Mutating a minibinder against a winged helix-turn-helix transcriptional regulator

Target, a winged helix-turn-helix transcriptional regulator from Pseudomonadota: MADVYQALSSSVRRDILALLKMQDLSAGDIAEQLDVGRSTLSGHLNVLKSADLVATQRQGTTIMYSLKTSVVEDVLNQLYSLFAKDTKE

Starting binder, 74 residues: SRREIERFLRAIARATGEDPDEFVEAVLMAVYEDNVRENGSEDEDLVYETIAEIFAFLFDNFGEEFIRRLRAAA

Structure prediction before any mutation:
């Protein structure tokens, strides 16, 4: 759980997730859209994958990244439970 | 504010069955370590600002769709 917050600590990693919310992308596509070097991006993608925030699918020689929303939805559901309890009054 | 952020983190820990104080400490340390590695910053106040940015990002990008689904279900 703490690894999710570590993965979200970087503005670059948050930007990656916002792009993947819109569509699945290759590492090359992400690097192009964010104007970030490929080696730097590879490190960021590994952090996101280790935190289970992205999934990968190999398509030939290309790896496609997709957003996994299940972890984000879990965090939001937990926060929603708190706000729902506070709305009784 | 620092207390508001810790309150939210404690609430998350309770929802997941984790000890609230241990979870807060783990998150603060994890964010601190990333800030040092990525930004070269050892400023402890930036850790809380980063966590606030994380919550804002989650609500800005995913919170409206979640709230809309809850309203539709009601």
């Amino acid at each position: 759980m703490a690894d999710v917050y570590q993965a979200l600590s970087s503005s670059v990693r948050r930007d990656i997730l916002a792009l993947l919310k819109m569509q699945d992308l290759s590492a090359g596509d992400i690097a192009e859209q964010l104007d970030v070097g490929r080696s730097t991006l590879s490190g960021h993608l590994n952090v996101l994958k280790s935190a289970d925030l992205v999934a990968t699918q190999r398509q030939g020689t290309t790896i496609m990244y997709s957003l996994k929303t299940s972890v984000v939805e879990d965090v939001l559901n937990q926060l929603y439970s708190l706000f729902a309890k506070d709305t009784k009054e | 504010s620092r207390r508001e952020i810790e309150r939210f983190l404690r609430a998350i820990a309770r929802a997941t069955g984790e000890d609230p104080d241990e979870f807060v400490e783990a998150v603060l340390m994890a964010v601190y370590e990333d800030n040092v590695r990525e930004n070269g910053s050892e400023d402890e106040d930036l850790v809380y600002e980063t966590i606030a940015e994380i919550f804002a990002f989650l609500f800005d990008n995913f919170g409206e769709e979640f709230i809309r689904r809850l309203r539709a279900a009601a």

The site was mostly helical. It combined a hydrophobic surface, including target Tyr5, Leu8, Val72, Leu76, Leu79 and Phe83, with charged residues such as target Arg13, Arg14, Lys21 and Glu73. All three binder helices reached it. Every structure and outcome here was computed, and none of the binding effects has been tested by experiment. Each variant was built on the running best and compared with it, and mutations always refer to the binder.

The first variant, p.Leu58Met with p.Leu70Ile, was predicted to be tolerated. In helix 3, Leu58 had packed against target Leu8 and Val72, whereas methionine lay against target Val75 and Leu79. Position 70 had no steady contact with either side chain. One set of hydrophobic partners had apparently been traded for a comparable one, and the starting design remained the running best.

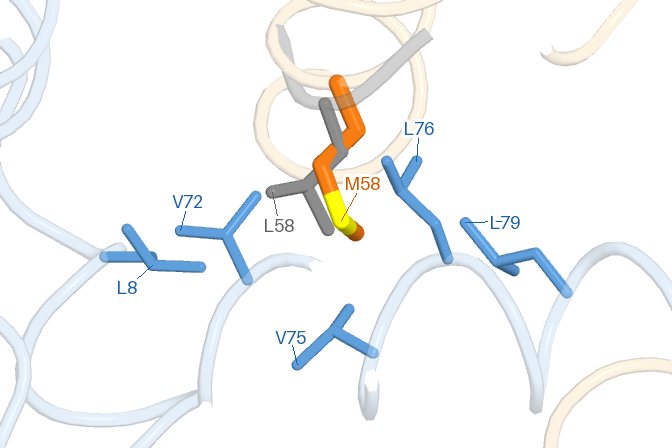
The p.Leu58Met mutation, with the old side chain in gray, the new one in orange, and target Leu8, Val72, Val75, Leu76 and Leu79 in blue. Here and below, any dashes link polar atoms that lie close in one sampled model; a bond that most other predictions lack is treated as absent in the text.

With p.Phe59Tyr, predicted affinity stayed about level. Phe59 in helix 3 had rested on target Leu76 and Leu79, while tyrosine found no consistent partner. A hydroxyl is a poor match for leucines, but the contacts did not explain why losing this packing cost so little. The mutation was not kept.

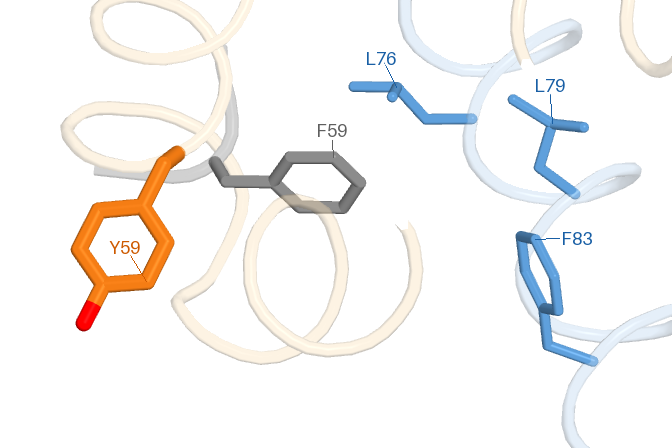
The p.Phe59Tyr mutation beside target Leu76, Leu79 and Phe83.

The mutation p.Ile67Tyr was predicted to improve binding. Ile67, further along helix 3, had made no steady contact. Tyrosine packed against target Leu76 and Tyr80 and hydrogen-bonded to the Leu76 backbone. Its longer, aromatic side chain probably reached surface that isoleucine could not, with the hydroxyl finding a polar partner there. This variant became the running best.

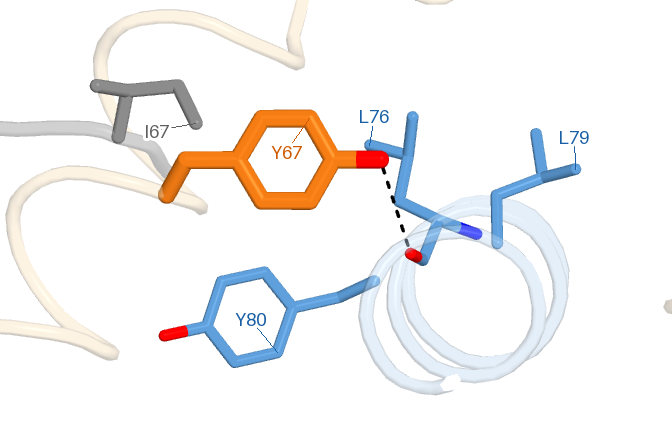
The p.Ile67Tyr mutation beside target Leu76, Leu79 and Tyr80.

For p.Thr16Ser with p.Glu53Gln, the predicted effect was neutral. Thr16 in helix 1 had packed against target Gln78, which the smaller serine only grazed. In helix 3, the salt bridge from Glu53 to target Arg14 became a hydrogen bond from glutamine, suggesting that an uncharged acceptor could serve this arginine. The running best was unchanged.

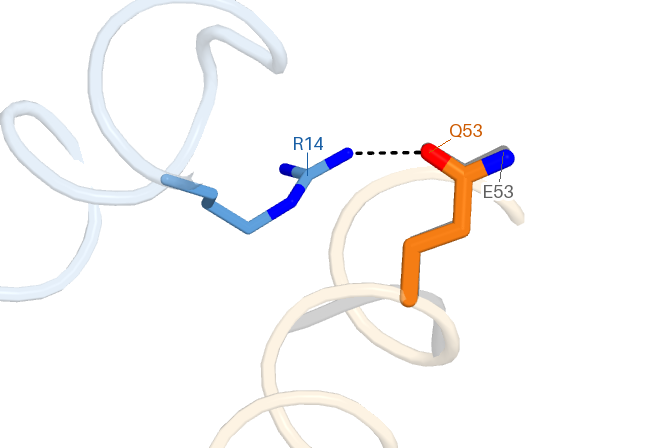
The p.Glu53Gln mutation beside target Arg14.

Combining p.Ala26Glu, p.Asp34His, p.Phe57Ser and p.Tyr67Leu was predicted to be severely damaging. Asp34 in helix 2 had formed a salt bridge with target Arg13. Histidine lost it, instead hydrogen-bonding to the backbone of target Ser9 and packing against Ser9 and Ser10. Phe57 had covered target Arg14 and Leu17, but serine scarcely reached Arg14. Leucine at 67 retained only target Tyr80, and position 26 stayed in marginal contact with target Ala2. Losing a charge pair and two aromatic rings could plausibly account for the decline, though no single mutation could be blamed. The variant was dropped.

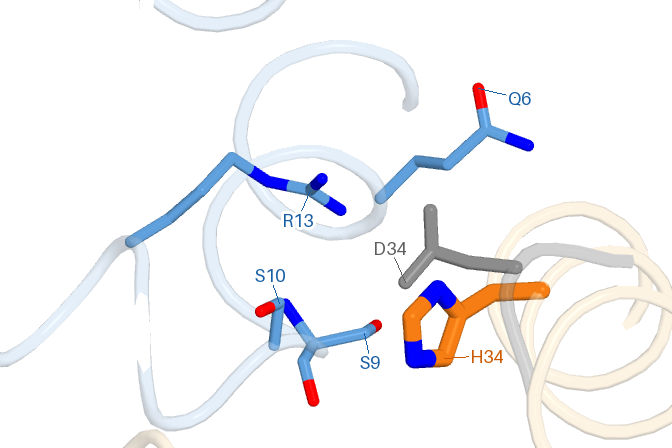
The p.Asp34His mutation beside target Gln6, Ser9, Ser10 and Arg13.

When p.Asp34Glu, p.Glu44Ile, p.Phe62Tyr and p.Tyr67Leu were introduced together, predicted affinity fell. Glu34 preserved the salt bridge to target Arg13 but no longer packed on target Gln6, and binder Ala30 lost its backbone hydrogen bond to that glutamine. At 62, tyrosine kept target Leu67 and Val72 and exchanged Thr69 for Lys21 and Leu76. Leucine at binder position 67 again gave up the packing and hydrogen bond with target Leu76, while position 44 had no steady contact before or after. Several small losses may have added up, and none of the mutations was retained.

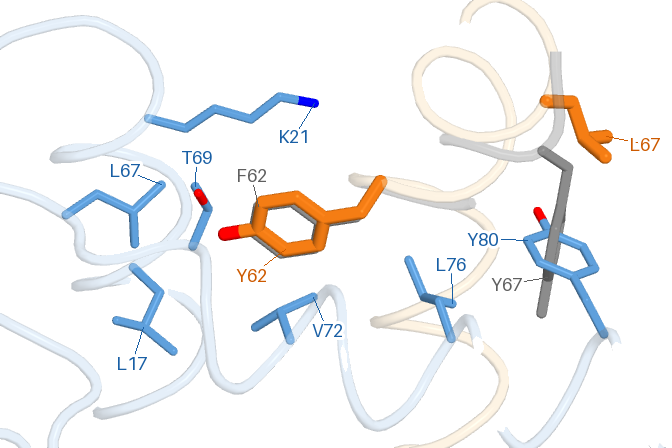
The p.Phe62Tyr and p.Tyr67Leu mutations beside target Lys21, Leu67, Thr69, Val72, Leu76 and Tyr80.

The pair p.Ile54Trp and p.Asn61Glu had a strongly negative predicted effect. Ile54 in helix 3 had nestled among target Tyr5, Leu8 and Ser9, and Asn61 had made a backbone hydrogen bond with target Lys21. The variant could not be placed on the target with confidence, so its contacts were unknown. Tryptophan may have been too bulky for the space, although a contribution from Glu61 could not be excluded. Both were discarded.

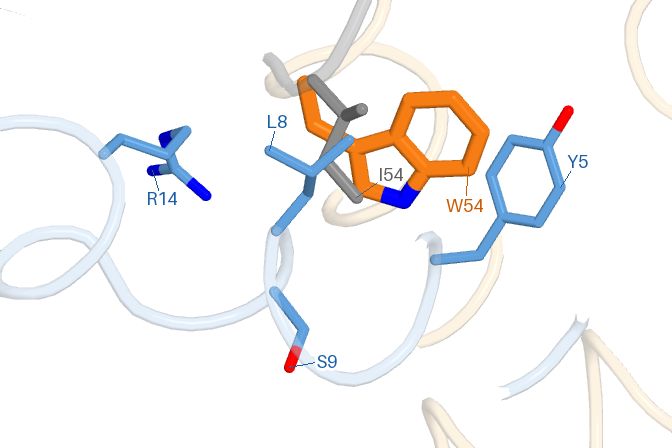
The p.Ile54Trp mutation with target Tyr5, Leu8, Ser9 and Arg14.

On its own, p.Leu9Asn was predicted to impair binding greatly. Leu9 in helix 1 had only brushed target Tyr5, and asparagine made no steady contact. The larger changes were nearby, where binder Ile12 lost target Gln78 and Leu79 and binder Ala15 lost Gln78, although binder Phe23 and Phe57 each picked up a contact. The leucine probably helped hold helix 1 in position, a job ill suited to a polar residue with low helix propensity. Leu9 stayed.

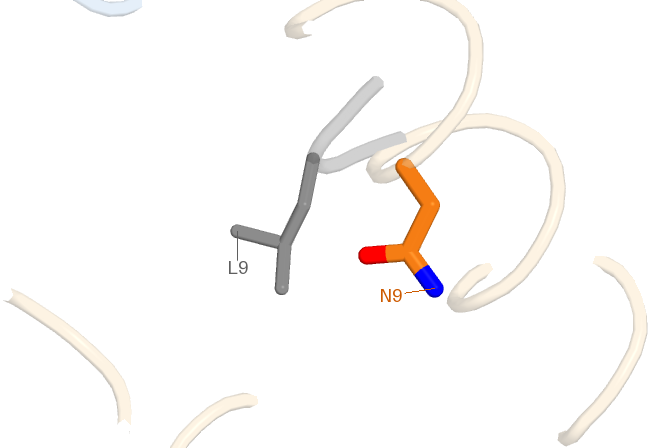
The p.Leu9Asn mutation, with the old binder laid onto the new pose and no target residue near enough to be drawn.

Two charge reversals in helix 3, p.Glu53Arg and p.Arg69Glu, lowered predicted affinity. Glu53 had paired with target Arg14, and Arg69 with target Glu73. Both salt bridges disappeared, leaving Arg53 hardly touching Arg14 and Glu69 without a steady partner. Each mutation put a like charge where an opposite one had been, which was the likely cause, though their shares were unresolved. The variant was set aside.

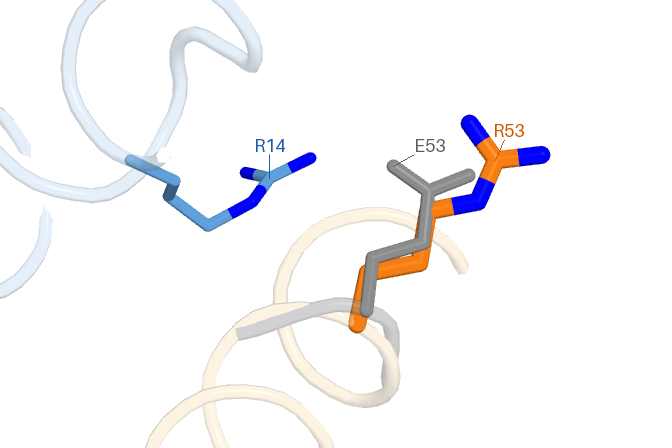
The p.Glu53Arg mutation beside target Arg14.

A variant carrying p.Arg7Lys, p.Glu38Lys, p.Leu58Tyr and p.Tyr67Glu was predicted to be highly damaging. Position 7 lost a faint contact with target Leu82. Glu38 had skirted target Arg13 and His44, whereas lysine hydrogen-bonded to the target Ser9 backbone and packed on Ser10. Tyr58 kept target Leu8 but moved from Val72 to Val75 and Leu79, and Glu67 held none of the tyrosine's contacts. Elsewhere, binder Ile12, Ala15 and Ile54 lost packing, while Phe66 and Ala73 gained some. A bulky ring at 58 and a charge facing hydrophobic surface at 67 were both plausible causes, and the running best stood.

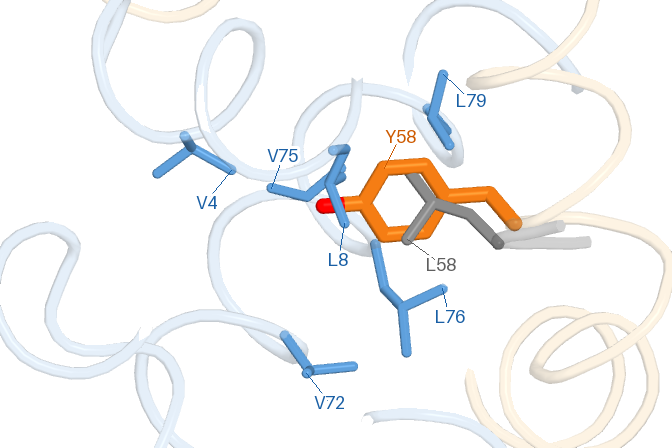
The p.Leu58Tyr mutation beside target Leu8, Val72, Val75, Leu76 and Leu79.

The combination of p.Glu4Ile, p.Thr16Ser, p.Glu44Ile and p.Glu53Gln was predicted to be advantageous. Ser16 lightly touched target Met1 and Gln78 in place of threonine's packing on Gln78, and Gln53 again hydrogen-bonded to target Arg14. Those two mutations had been neutral on the same background, which pointed to one or both isoleucines, alone or in concert with them. Yet positions 4 and 44 had no steady target contact before or after, so the contacts left the gain unexplained. All four were carried into the new running best.

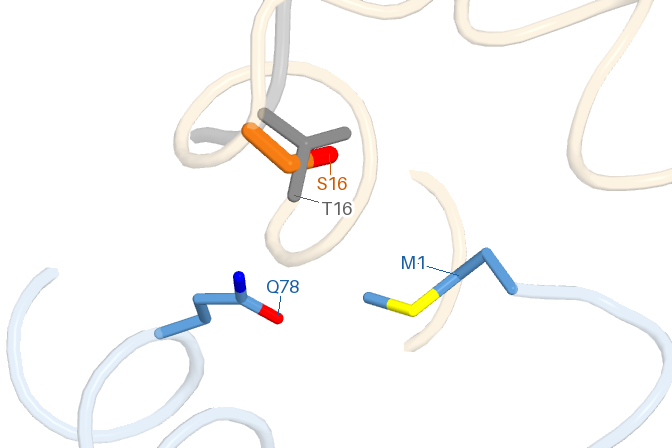
The p.Thr16Ser mutation beside target Met1 and Gln78.

Introducing p.Phe59Leu with p.Phe62His was predicted to impair binding. Leu59 maintained the packing on target Leu76 and Leu79. His62, however, left target Leu67 and Val72 and only grazed target Tyr80. Binder Asn61 lost its backbone hydrogen bond to target Lys21 as binder Asp60 gained a salt bridge there, and helix 1 shed some packing. The smaller, more polar ring at 62 seemed the likelier cause, though it was not tested alone. Both phenylalanines were kept.

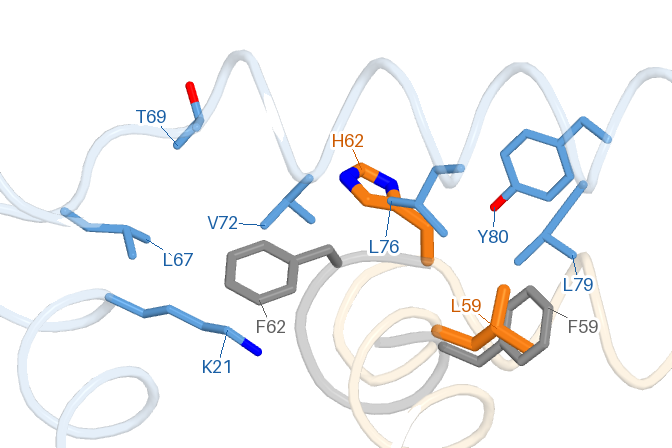
The p.Phe59Leu and p.Phe62His mutations beside target Leu67, Val72, Leu76, Leu79 and Tyr80.

With p.Phe23Val, p.Val27Ile, p.Val31Gln and p.Leu70Val, predicted affinity fell sharply. In helix 2, position 23 lost target Met1, Ile27 preserved the contacts with target Ala2 and Tyr5, and Gln31 replaced valine's packing on Tyr5 with glancing contacts. Leu70, which by then rested on target Phe83, lost that partner as valine. Binder Ala30 and Asp34 also lost their interactions with target Gln6. Shorter or more polar side chains appeared to have loosened helix 2 from the target's N-terminal end, and the variant was not adopted.

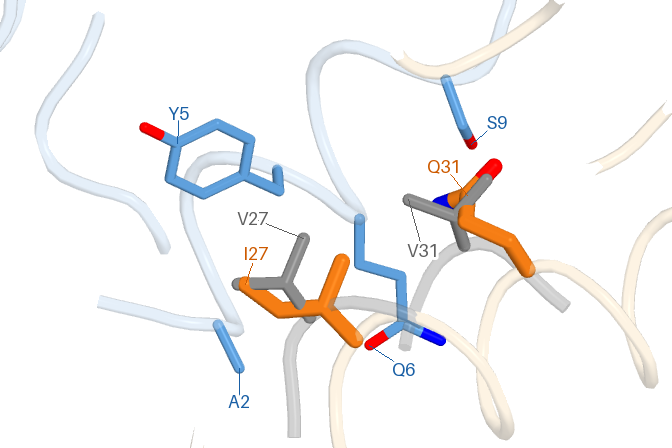
The p.Val27Ile and p.Val31Gln mutations beside target Ala2, Tyr5, Gln6 and Ser9.

The single mutation p.Val31Tyr had a large negative predicted effect. Like valine, tyrosine packed on target Tyr5, and it added packing on target Ser9 and a hydrogen bond to the Tyr5 backbone. However, binder Val27 and Ala30 lost target Ala2, and binder Leu9 lost Tyr5, with new contacts forming at binder Ile12, Phe23 and Ile54. The ring probably forced its neighbors out of a better arrangement, outweighing its own added contacts. Val31 was retained.

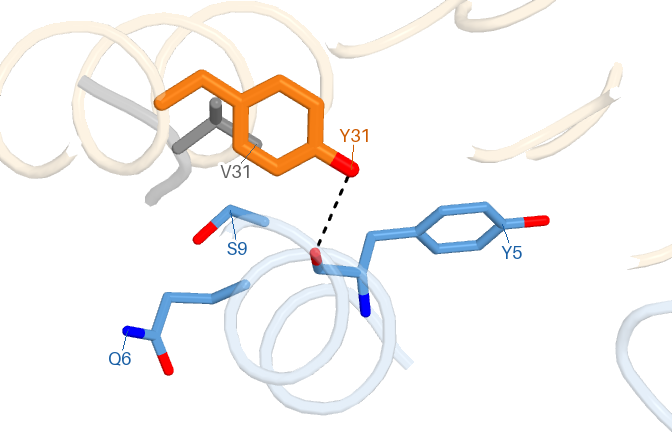
The p.Val31Tyr mutation beside target Tyr5, Gln6 and Ser9.

Together, p.Ala26Glu and p.Phe62Tyr were predicted to be damaging. Position 26 remained at the fringe of target Ala2. Tyr62 kept target Val72 but traded target Leu67 for Lys21 and Leu76. Binder Phe59 lost Leu76, and binder Arg37 sat close to the like charge of target Arg13. The hydroxyl may have shifted the ring unfavorably, but Glu26 had also appeared in an earlier impaired variant, so the cause stayed uncertain. Neither was carried forward.

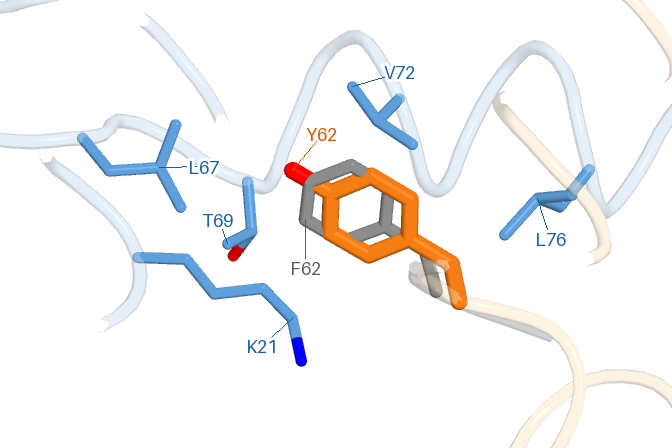
The p.Phe62Tyr mutation beside target Lys21, Leu67, Thr69, Val72 and Leu76.

For p.Glu25Ala with p.Leu70Met, predicted affinity rose. Position 25 in helix 2 had no steady target contact in either form. Met70 packed on target Tyr80, where leucine had packed on target Phe83. Binder Tyr67 regained its packing and backbone hydrogen bond with target Leu76, which had lapsed in the running best, and binder Phe66 moved from Tyr80 to target Glu73. Flexible methionine may have let this end of helix 3 settle better, while alanine may have stabilized helix 2. Their effects were not separated, and both entered the running best.

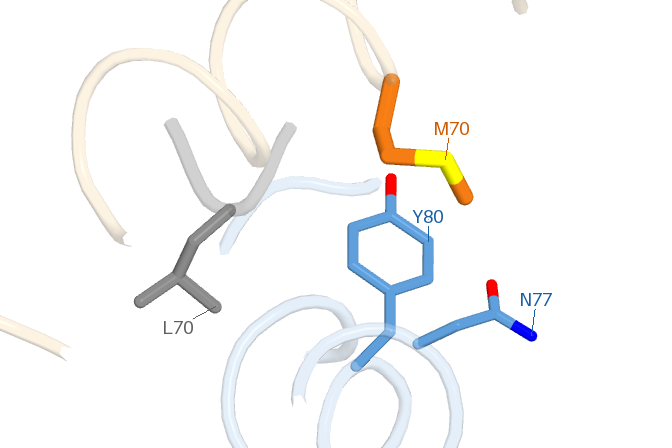
The p.Leu70Met mutation beside target Asn77 and Tyr80, with the old binder laid onto the new pose.

The predicted effect of p.Phe66Leu with p.Arg71Asp was negative. Phe66 had spanned target Glu73, Leu76 and Asn77, whereas leucine packed only on target Tyr80. Asp71 lost arginine's slight contact with Tyr80. Binder Tyr67 lost its hydrogen bond to the Leu76 backbone, and binder Ala15 and Leu58 lost packing. New interactions, including a salt bridge from binder Glu38 to target Arg13, evidently did not compensate. The broad ring at 66 may have helped seat the helix, though the aspartate could also have mattered. The variant was dropped.

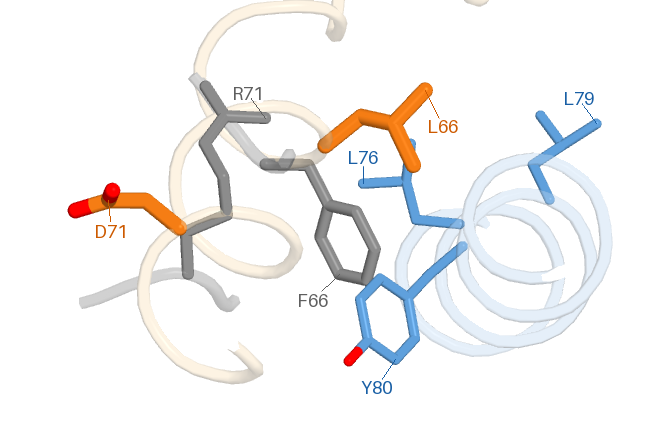
The p.Phe66Leu and p.Arg71Asp mutations beside target Leu76, Leu79 and Tyr80, with the old binder laid onto the new pose.

The overall best design carried p.Glu4Ile, p.Thr16Ser, p.Glu25Ala, p.Glu44Ile, p.Glu53Gln, p.Ile67Tyr and p.Leu70Met. Its interface was modeled with confidence, and it was predicted to bind far better than the starting design.

Final binder: SRRIIERFLRAIARASGEDPDEFVAAVLMAVYEDNVRENGSEDIDLVYETIAQIFAFLFDNFGEEFYRRMRAAA

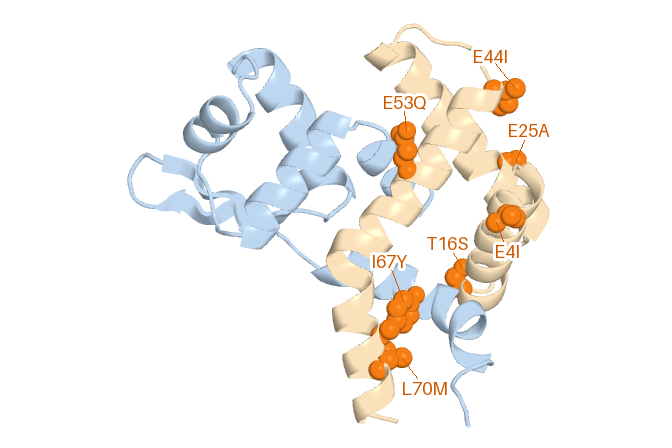
The final complex, with the target in pale blue, the binder in pale orange, and side chains differing from the start as orange spheres.

Overall, the predictions favored close hydrophobic packing on two neighboring parts of this target. Around target Ala2, Tyr5, Leu8 and Ser9, they favored moderately sized aliphatic residues at binder positions 27, 31, 54 and 58. From target Leu67 to Phe83, they favored aromatic rings, with Phe8, Phe62, Phe66 and Tyr67 joined by Ile12 and Met70. Tyr67 was the only gain traced to a single mutation, while Leu9 seemed to matter as hydrophobic support for helix 1. The preferred design also kept Phe23 on target Met1 and Phe57 on target Arg14 and Leu17. Its polar partners were an acid at 34 for target Arg13, glutamine at 53 for target Arg14 (glutamate did about as well), and arginine at 69 for target Glu73.

The predictions most clearly disfavored tyrosine at 31 and asparagine at 9. On the weaker evidence of combined mutations, they also argued against large rings at 54 or 58, more polar rings at 62, smaller side chains at 57, 66 or 67, and like charges facing target Arg14 or Glu73.